The target is a type I restriction modification DNA specificity domain-containing protein from Oscillospiraceae, possibly a single domain of it.

Target sequence: MLLKDVADILFSFPQKSKETLENNWLWLSSSCLQEDNRILTLQEENNFIPDEGLRVYHGDVIIRRVQPQFVNYISEDKDYMVGQNLAIVRARNNIYPKYLAFILEANLGCLYKDMAGAAVPAIKRGRFDELDIGDLPDMKKQCAIGEVWWLLKEKKKLSQRLLEQEKMLIELKLKHLVKHRGN

Starting nanobody, numbered sequentially along the chain: EVQLQASGGGFVQPGGSLRLSCAASGYTLSRRSIGWFRQAPGKEREFVSAIFGGGADNTYYADSVKGRFTISRDNSKNTVYLQMNSLRAEDTATYYCAPEPPYGPFFLPTGYDYWGQGTQVTVSS

Predicted starting complex, target first:
Amino acid sequence: MLLKDVADILFSFPQKSKETLENNWLWLSSSCLQEDNRILTLQEENNFIPDEGLRVYHGDVIIRRVQPQFVNYISEDKDYMVGQNLAIVRARNNIYPKYLAFILEANLGCLYKDMAGAAVPAIKRGRFDELDIGDLPDMKKQCAIGEVWWLLKEKKKLSQRLLEQEKMLIELKLKHLVKHRGN
Amino acid sequence: EVQLQASGGGFVQPGGSLRLSCAASGYTLSRRSIGWFRQAPGKEREFVSAIFGGGADNTYYADSVKGRFTISRDNSKNTVYLQMNSLRAEDTATYYCAPEPPYGPFFLPTGYDYWGQGTQVTVSS
Repeated sequence: MLLKDVADILFSFPQKSKETLENNWLWLSSSCLQEDNRILTLQEENNFIPDEGLRVYHGDVIIRRVQPQFVNYISEDKDYMVGQNLAIVRARNNIYPKYLAFILEANLGCLYKDMAGAAVPAIKRGRFDELDIGDLPDMKKQCAIGEVWWLLKEKKKLSQRLLEQEKMLIELKLKHLVKHRGN
Repeated sequence: EVQLQASGGGFVQPGGSLRLSCAASGYTLSRRSIGWFRQAPGKEREFVSAIFGGGADNTYYADSVKGRFTISRDNSKNTVYLQMNSLRAEDTATYYCAPEPPYGPFFLPTGYDYWGQGTQVTVSS
């Protein structure tokens, strides 16, 4: 079964804005996407009206077009739009969206395996369309696998946040030690 | 907390039809996966139908209702519907709608911490 048989693949085509937007949009660039599924939003955009095909919905899978090593599943209720270096993979009938995120992430290497060298080009739509994802299990199995994948992402997110907090505490203690030595 | 309200139940003869509604205040249904469940007296709550994600209609049905029930979404009314046709006595139950739980499989009722009030559907001659 090919990815195009179970999902819509949408590429960002940002338009120049000539008017002030009514809504505040959260612009997603490649740097916003984290391996633990967090999305770090750097700046709101209010001077851009996205194409409907560029809107991100709950259940969408977001992926970098250059050497992707992970995907982001959209579980948040926020108004996102994506940059041109990202693709939106949107589940259709007969696939559980979290299962789609899992199977796409498990097959990322297939998207660029023939692209050796230091300057790997952006993955074209045809590579996504023709990605072989294997046979789909039944919906109960898809849900079970997808939810395990999601729990692993959540576990990673919590572990990374704990590590970041521990690092900040240690750094503050070290800065206090340096200050006590006479500035 | 998110509050979902199921409505539109009633008494109907076998072969009849009903349309259930699931609405929320302060919550955008078009951005969520939404499921319908039902519970008959003395039975466990069971999955009926789902609409996954927010961007395109991605629907799933339990085998017992496939071909007779249709789930749909009207974004302009922030409402999810369950159109129930060709109703049978075994469809008699309290029907519930719920958003995708934060954890656990969407179709397993034991994975939900939150259930709104249900709506009673009774199919009887």

Every structure and effect reported here is a computed prediction rather than a measurement.

## Design 1

With p.Gly54Met and p.Thr59Asn applied in CDR2, binding to the target is predicted to be reduced. Gly54 makes a backbone-to-backbone hydrogen bond with target His58, whereas Met54 lies against target Tyr57 instead. Asn59 loses the faint contact of Thr59 with target Asn93, and binder Arg32 gains a salt bridge to target Asp77. Losing the backbone bond may outweigh these gains, although neither mutation is tested alone. The starting sequence remains the current lead.

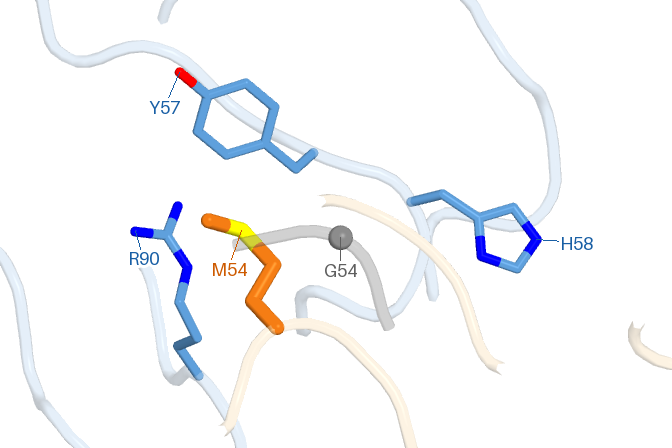
Close-up of p.Gly54Met, with the old side chain in gray, the new one in orange, and target Tyr57, His58 and Arg90 in blue. The close-ups each come from a single predicted structure, whose polar contacts are dashed; the text goes by what most predictions agree on, which may be fewer bonds.

## Design 2

Together, p.Gly53Tyr in CDR2 and p.Pro105His in CDR3 yield a looser predicted binder. Both enlarge marginal contacts: Tyr53 meets target His58 and hydrogen-bonds to Asp77, while His105 rests on the target helix bearing Cys143 and Glu147. However, binder Phe52 leaves target Pro97, and binder Gly54 and Asn58 lose hydrogen bonds to the backbone of target His58 and Asn93, respectively. The added bulk may displace CDR2. Neither mutation is kept.

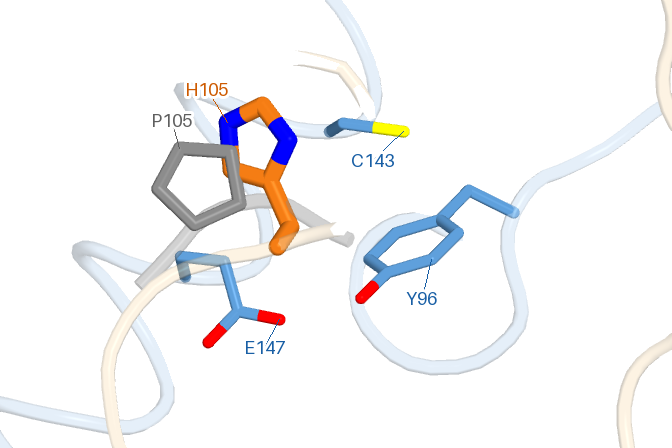
Close-up of p.Pro105His with target Tyr96, Cys143 and Glu147.

## Design 3

Given p.Arg31Gln in CDR1, modelled binding drops sharply. Arg31 forms salt bridges with target Asp77 and Asp79 and a backbone hydrogen bond to His58, although it lies near the like-charged target Arg55. The variant cannot be placed reliably, so its contacts are unknown. Neutral glutamine plausibly gives up the salt bridges without offering a substitute, and it is discarded.

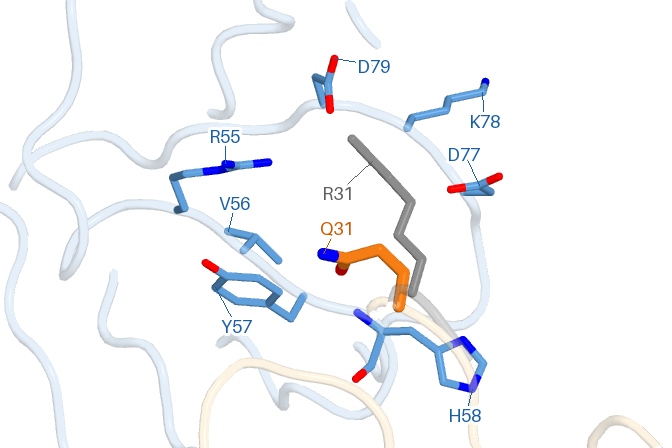
Close-up of p.Arg31Gln, overlaid on the earlier pose, with target Arg55, His58, Asp77 and Asp79.

## Design 4

Compared with the current lead, p.Phe106Asp in CDR3 produces much looser predicted binding. Phe106 lies against target Tyr96, and no dependable binding geometry emerges for Asp106. A carboxylate is costly to strip of water and probably suits this aromatic neighbor poorly. The current lead is unchanged.

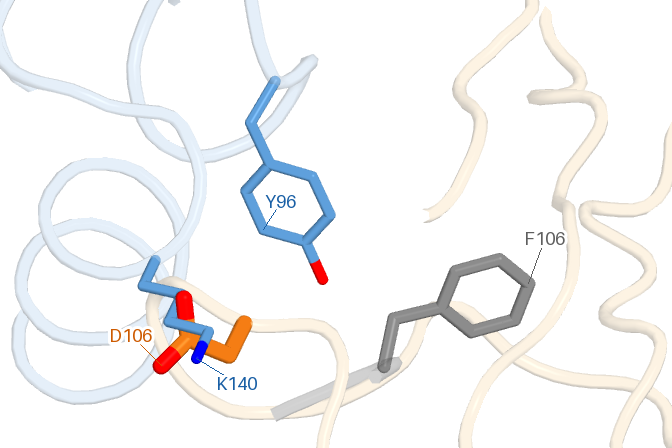
Close-up of p.Phe106Asp, overlaid on the earlier pose, with target Tyr96 and Lys140.

## Design 5

Checked in silico, p.Arg31Tyr looks like an upgrade. The binder shifts, and position 31 trades its salt bridges for contact with target Tyr57 and Arg90. Binder Arg32 takes over the pairing with target Asp77, and the backbone bond from binder Gly54 moves from target His58 to Ala91. Unlike glutamine, tyrosine offers a broad ring suited to aromatic and arginine side chains, which may explain why it can replace the charge. It also removes the likely repulsion from target Arg55. This design becomes the current lead.

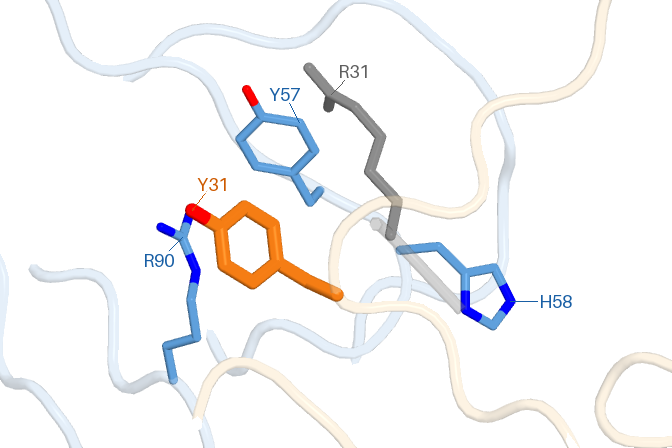
Close-up of p.Arg31Tyr, with the old binder overlaid on the new pose, beside target Tyr57, His58 and Arg90.

## Design 6

The sequence containing p.Ser33Thr in CDR1 and p.Phe106Pro in CDR3 is predicted to bind far more loosely. Pro106 contacts target Tyr96 and Cys143, where Phe106 only grazes Tyr96 in the shifted pose. Thr33 loses the light contact of Ser33 with target Pro97. Elsewhere, binder Tyr31 leaves target Arg90, Phe52 leaves Pro97, and Gly54 loses its bond to Ala91. These losses may outweigh the new contacts, but cannot be assigned to either mutation. The pair is dropped.

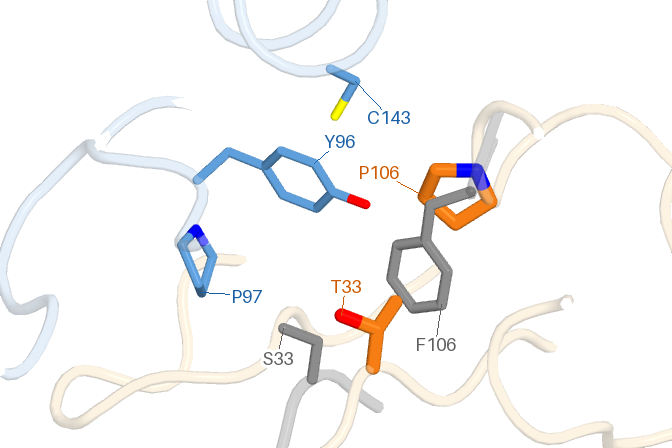
Close-up of p.Phe106Pro and p.Ser33Thr with target Tyr96, Pro97 and Cys143.

## Design 7

With p.Phe106Pro and p.Phe107Ile applied, computed binding is enhanced. Pro106 settles against target Tyr96, and Ile107 keeps the contacts of Phe107 with target Lys140 and Cys143 while giving up Met139. Binder Pro105 now engages target Cys143 and Glu147, and the backbone of Gly104 hydrogen-bonds to Glu147. Smaller nonpolar residues, with proline stiffening the loop, may seat CDR3 closer to the helix. Since Pro106 also appears in design 6, its effect may depend on context, and neither mutation can take sole credit. Both join Tyr31 in the current lead.

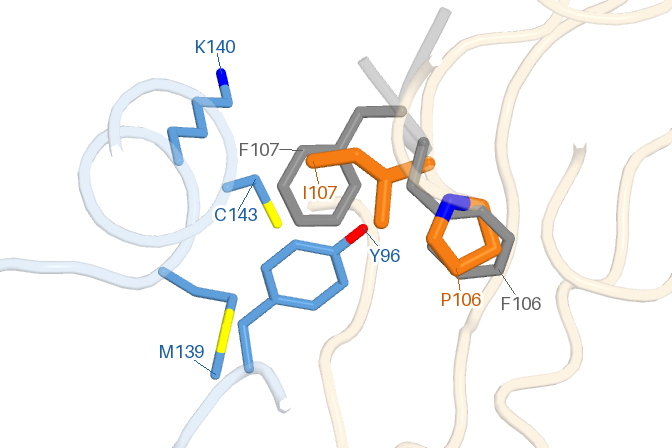
Close-up of p.Phe107Ile and p.Phe106Pro with target Tyr96, Met139, Lys140 and Cys143.

## Design 8

Applied together, p.Tyr31Arg and p.Pro105Tyr yield a much looser predicted binder. Arg31 returns to target Asp77 and Asp79, again near Arg55, and abandons Tyr57 and Arg90. Tyr105 keeps target Glu147 but exchanges Tyr96 and Cys143 for Ala144, while binder Gly104 loses its hydrogen bond. Design 5 suggests that the reversion is costly, and the bulky ring at 105 may also unseat CDR3. Neither is retained.

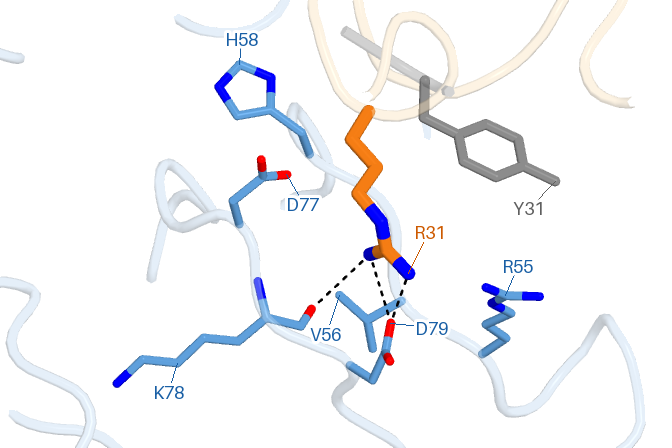
Close-up of p.Tyr31Arg, with the old binder overlaid on the new pose, beside target Arg55, His58, Asp77 and Asp79.

## Design 9

Given p.Phe52Leu in CDR2, predicted binding falls steeply. Phe52 spans a hydrophobic patch formed by target Tyr96, Pro97 and Met139, and the leucine variant has no trustworthy placement. Leucine is nonpolar too, so the size and flat shape of the ring probably matter. Phe52 stays.

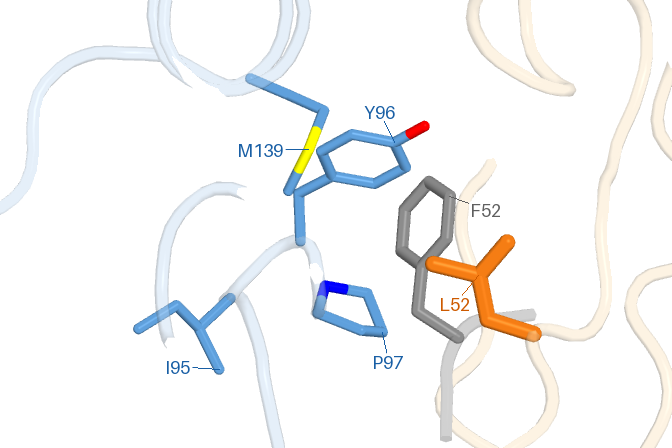
Close-up of p.Phe52Leu with target Ile95, Tyr96, Pro97 and Met139.

## Design 10

Relative to the current lead, p.Arg32His in CDR1 and p.Gly104Val in CDR3 produce far looser modelled binding. Arg32 hydrogen-bonds to target His58 and forms a salt bridge with Asp77, but the shorter, mostly neutral histidine only brushes them. Val104 loses the backbone bond to target Glu147, perhaps because a branched residue restricts the loop. The binder shifts, and either loss could be responsible. Both mutations are set aside.

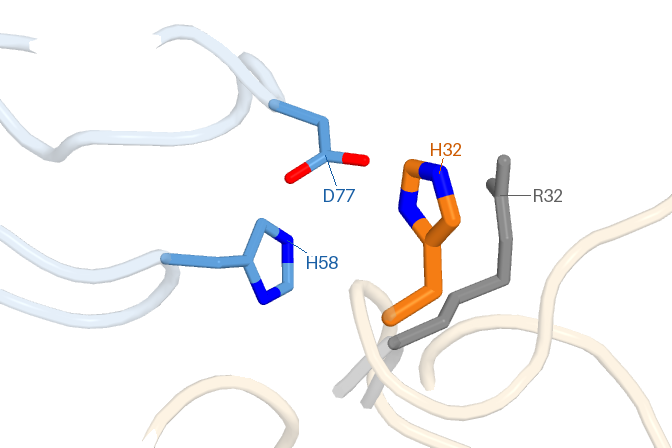
Close-up of p.Arg32His, with the old binder overlaid on the new pose, beside target His58 and Asp77.

## Design 11

Evaluated computationally, p.Gly55Ala in CDR2 with p.Pro105Trp in CDR3 looks like a large downgrade. Ala55 turns a marginal contact into a backbone hydrogen bond with target Ala91 and also touches Arg92. Trp105 reaches only target Ala144, surrendering the contacts of Pro105 with Tyr96, Cys143 and Glu147. An ill-fitting indole is the likelier cause, though this is not isolated. The current lead stands.

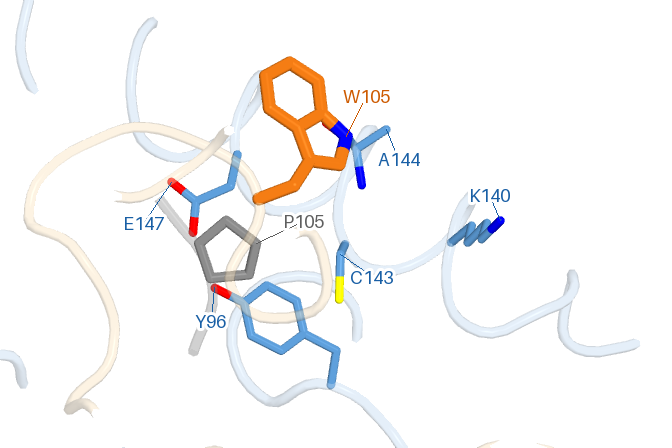
Close-up of p.Pro105Trp with target Tyr96, Lys140, Cys143, Ala144 and Glu147.

## Design 12

The sequence containing p.Phe52Leu and p.Pro105Leu is expected to bind much more loosely. Both original residues touch target Tyr96, and the variant's position on the target is too uncertain to describe. Leu52 alone causes a large predicted loss in design 9, so little can be inferred about Leu105. Neither is carried forward.

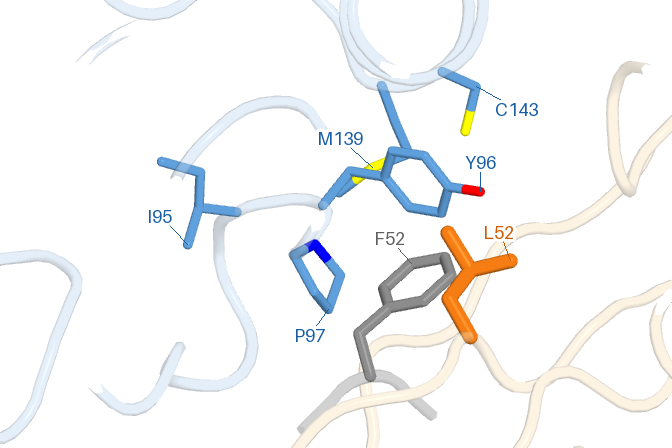
Close-up of p.Phe52Leu with target Ile95, Tyr96, Pro97, Met139 and Cys143.

## Design 13

With p.Phe52Tyr applied, predicted binding is greatly reduced. The ring is preserved, yet no reliable complex emerges. The added hydroxyl may crowd the patch at target Tyr96, Pro97 and Met139, or be buried without a partner. Alongside the leucine result, this suggests a close fit to phenylalanine, which is retained.

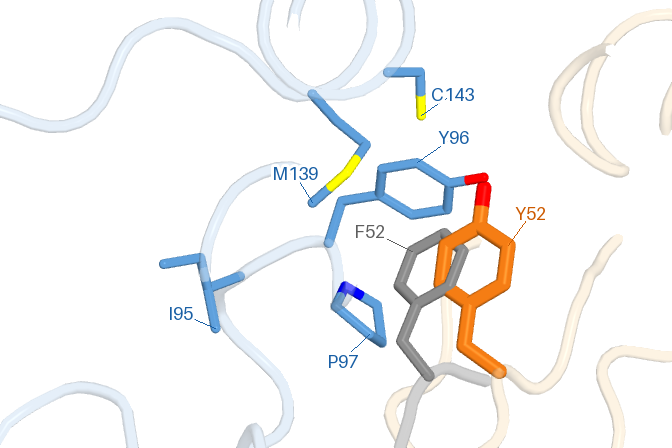
Close-up of p.Phe52Tyr with target Ile95, Tyr96, Pro97, Met139 and Cys143.

## Design 14

Combined in CDR2, p.Phe52Tyr and p.Asp57Val yield a far looser binder in the prediction. Asp57 only skims target Asn93 and Asn94 in the current lead, and the variant again lacks a credible placement. Val57 does not rescue Tyr52, and its own effect is unresolved. Both are dropped.

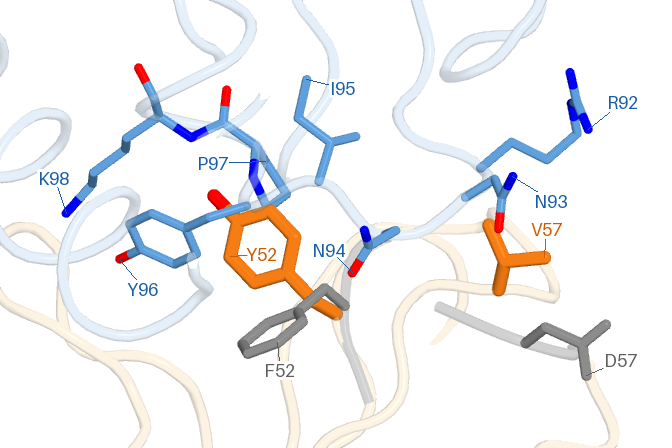
Close-up of p.Phe52Tyr and p.Asp57Val, overlaid on the earlier pose, with target residues Arg92 through Lys98.

## Design 15

Given p.Gly53Ala in CDR2, predicted binding rises. Gly53 lightly touches target Ala91 and Pro97, and Ala53 adds equally light contact with His58 and Gly59. Binder Asp57 gains a salt bridge to target Arg92 and a hydrogen bond to the Asn93 backbone, while binder Tyr103 lets go of target Trp150 and Glu154. A methyl group may fill a small gap and steady CDR2, without the displacement seen in the Tyr53 design. The mutation is kept.

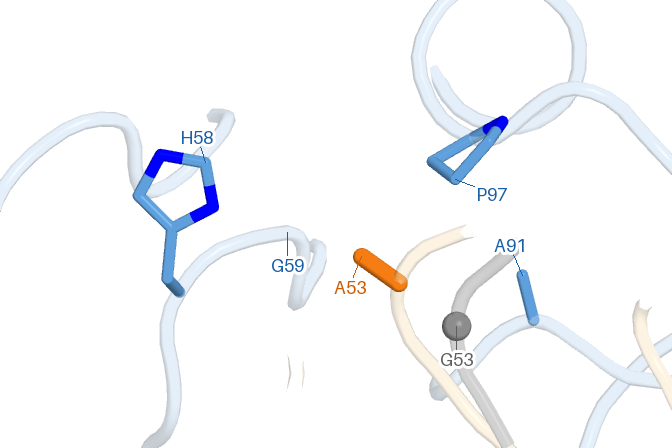
Close-up of p.Gly53Ala with target His58, Gly59, Ala91 and Pro97.

## Final design

Design 15 is the best overall, carrying p.Arg31Tyr, p.Gly53Ala, p.Phe106Pro and p.Phe107Ile. It is predicted to bind far better than the starting nanobody, with a confidently modelled interface.

Final sequence: EVQLQASGGGFVQPGGSLRLSCAASGYTLSYRSIGWFRQAPGKEREFVSAIFAGGADNTYYADSVKGRFTISRDNSKNTVYLQMNSLRAEDTATYYCAPEPPYGPPILPTGYDYWGQGTQVTVSS

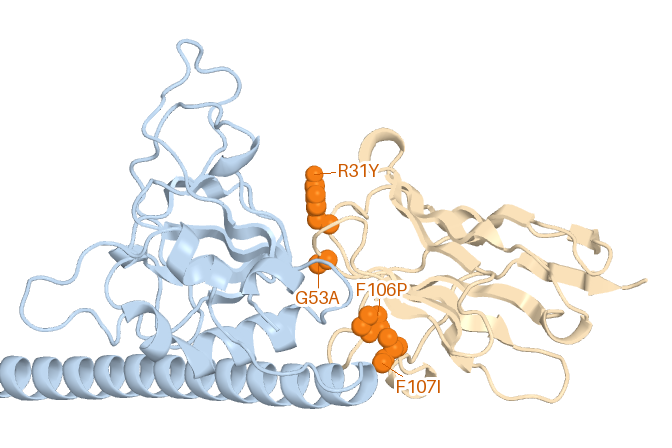
The whole final complex, with the target in pale blue, the binder in pale orange, and side chains that differ from the start as orange spheres.

## What the predictions favor

The predictions favor phenylalanine at binder position 52, against target Tyr96, Pro97 and Met139, with framework Tyr60 also touching Met139. In CDR1, they favor tyrosine at 31 beside target Tyr57, and arginine at 32 paired with Asp77. CDR2 does best with a small alanine at 53, while Gly55, Asp57, Asn58 and Thr59 hydrogen-bond along the target stretch from Ala91 to Ile95, and Asp57 pairs with Arg92. In CDR3, compact nonpolar Pro105, Pro106 and Ile107 cover target Tyr96 and the helix bearing Lys140, Cys143 and Glu147, while Glu100 pairs with Lys98.

The clearest substitutions to avoid are leucine or tyrosine at 52, glutamine at 31 and aspartate at 106. Bulky residues at 53, 54, 104 and 105, threonine at 33 and histidine at 32 also appear disfavored, but that evidence comes only from paired mutations.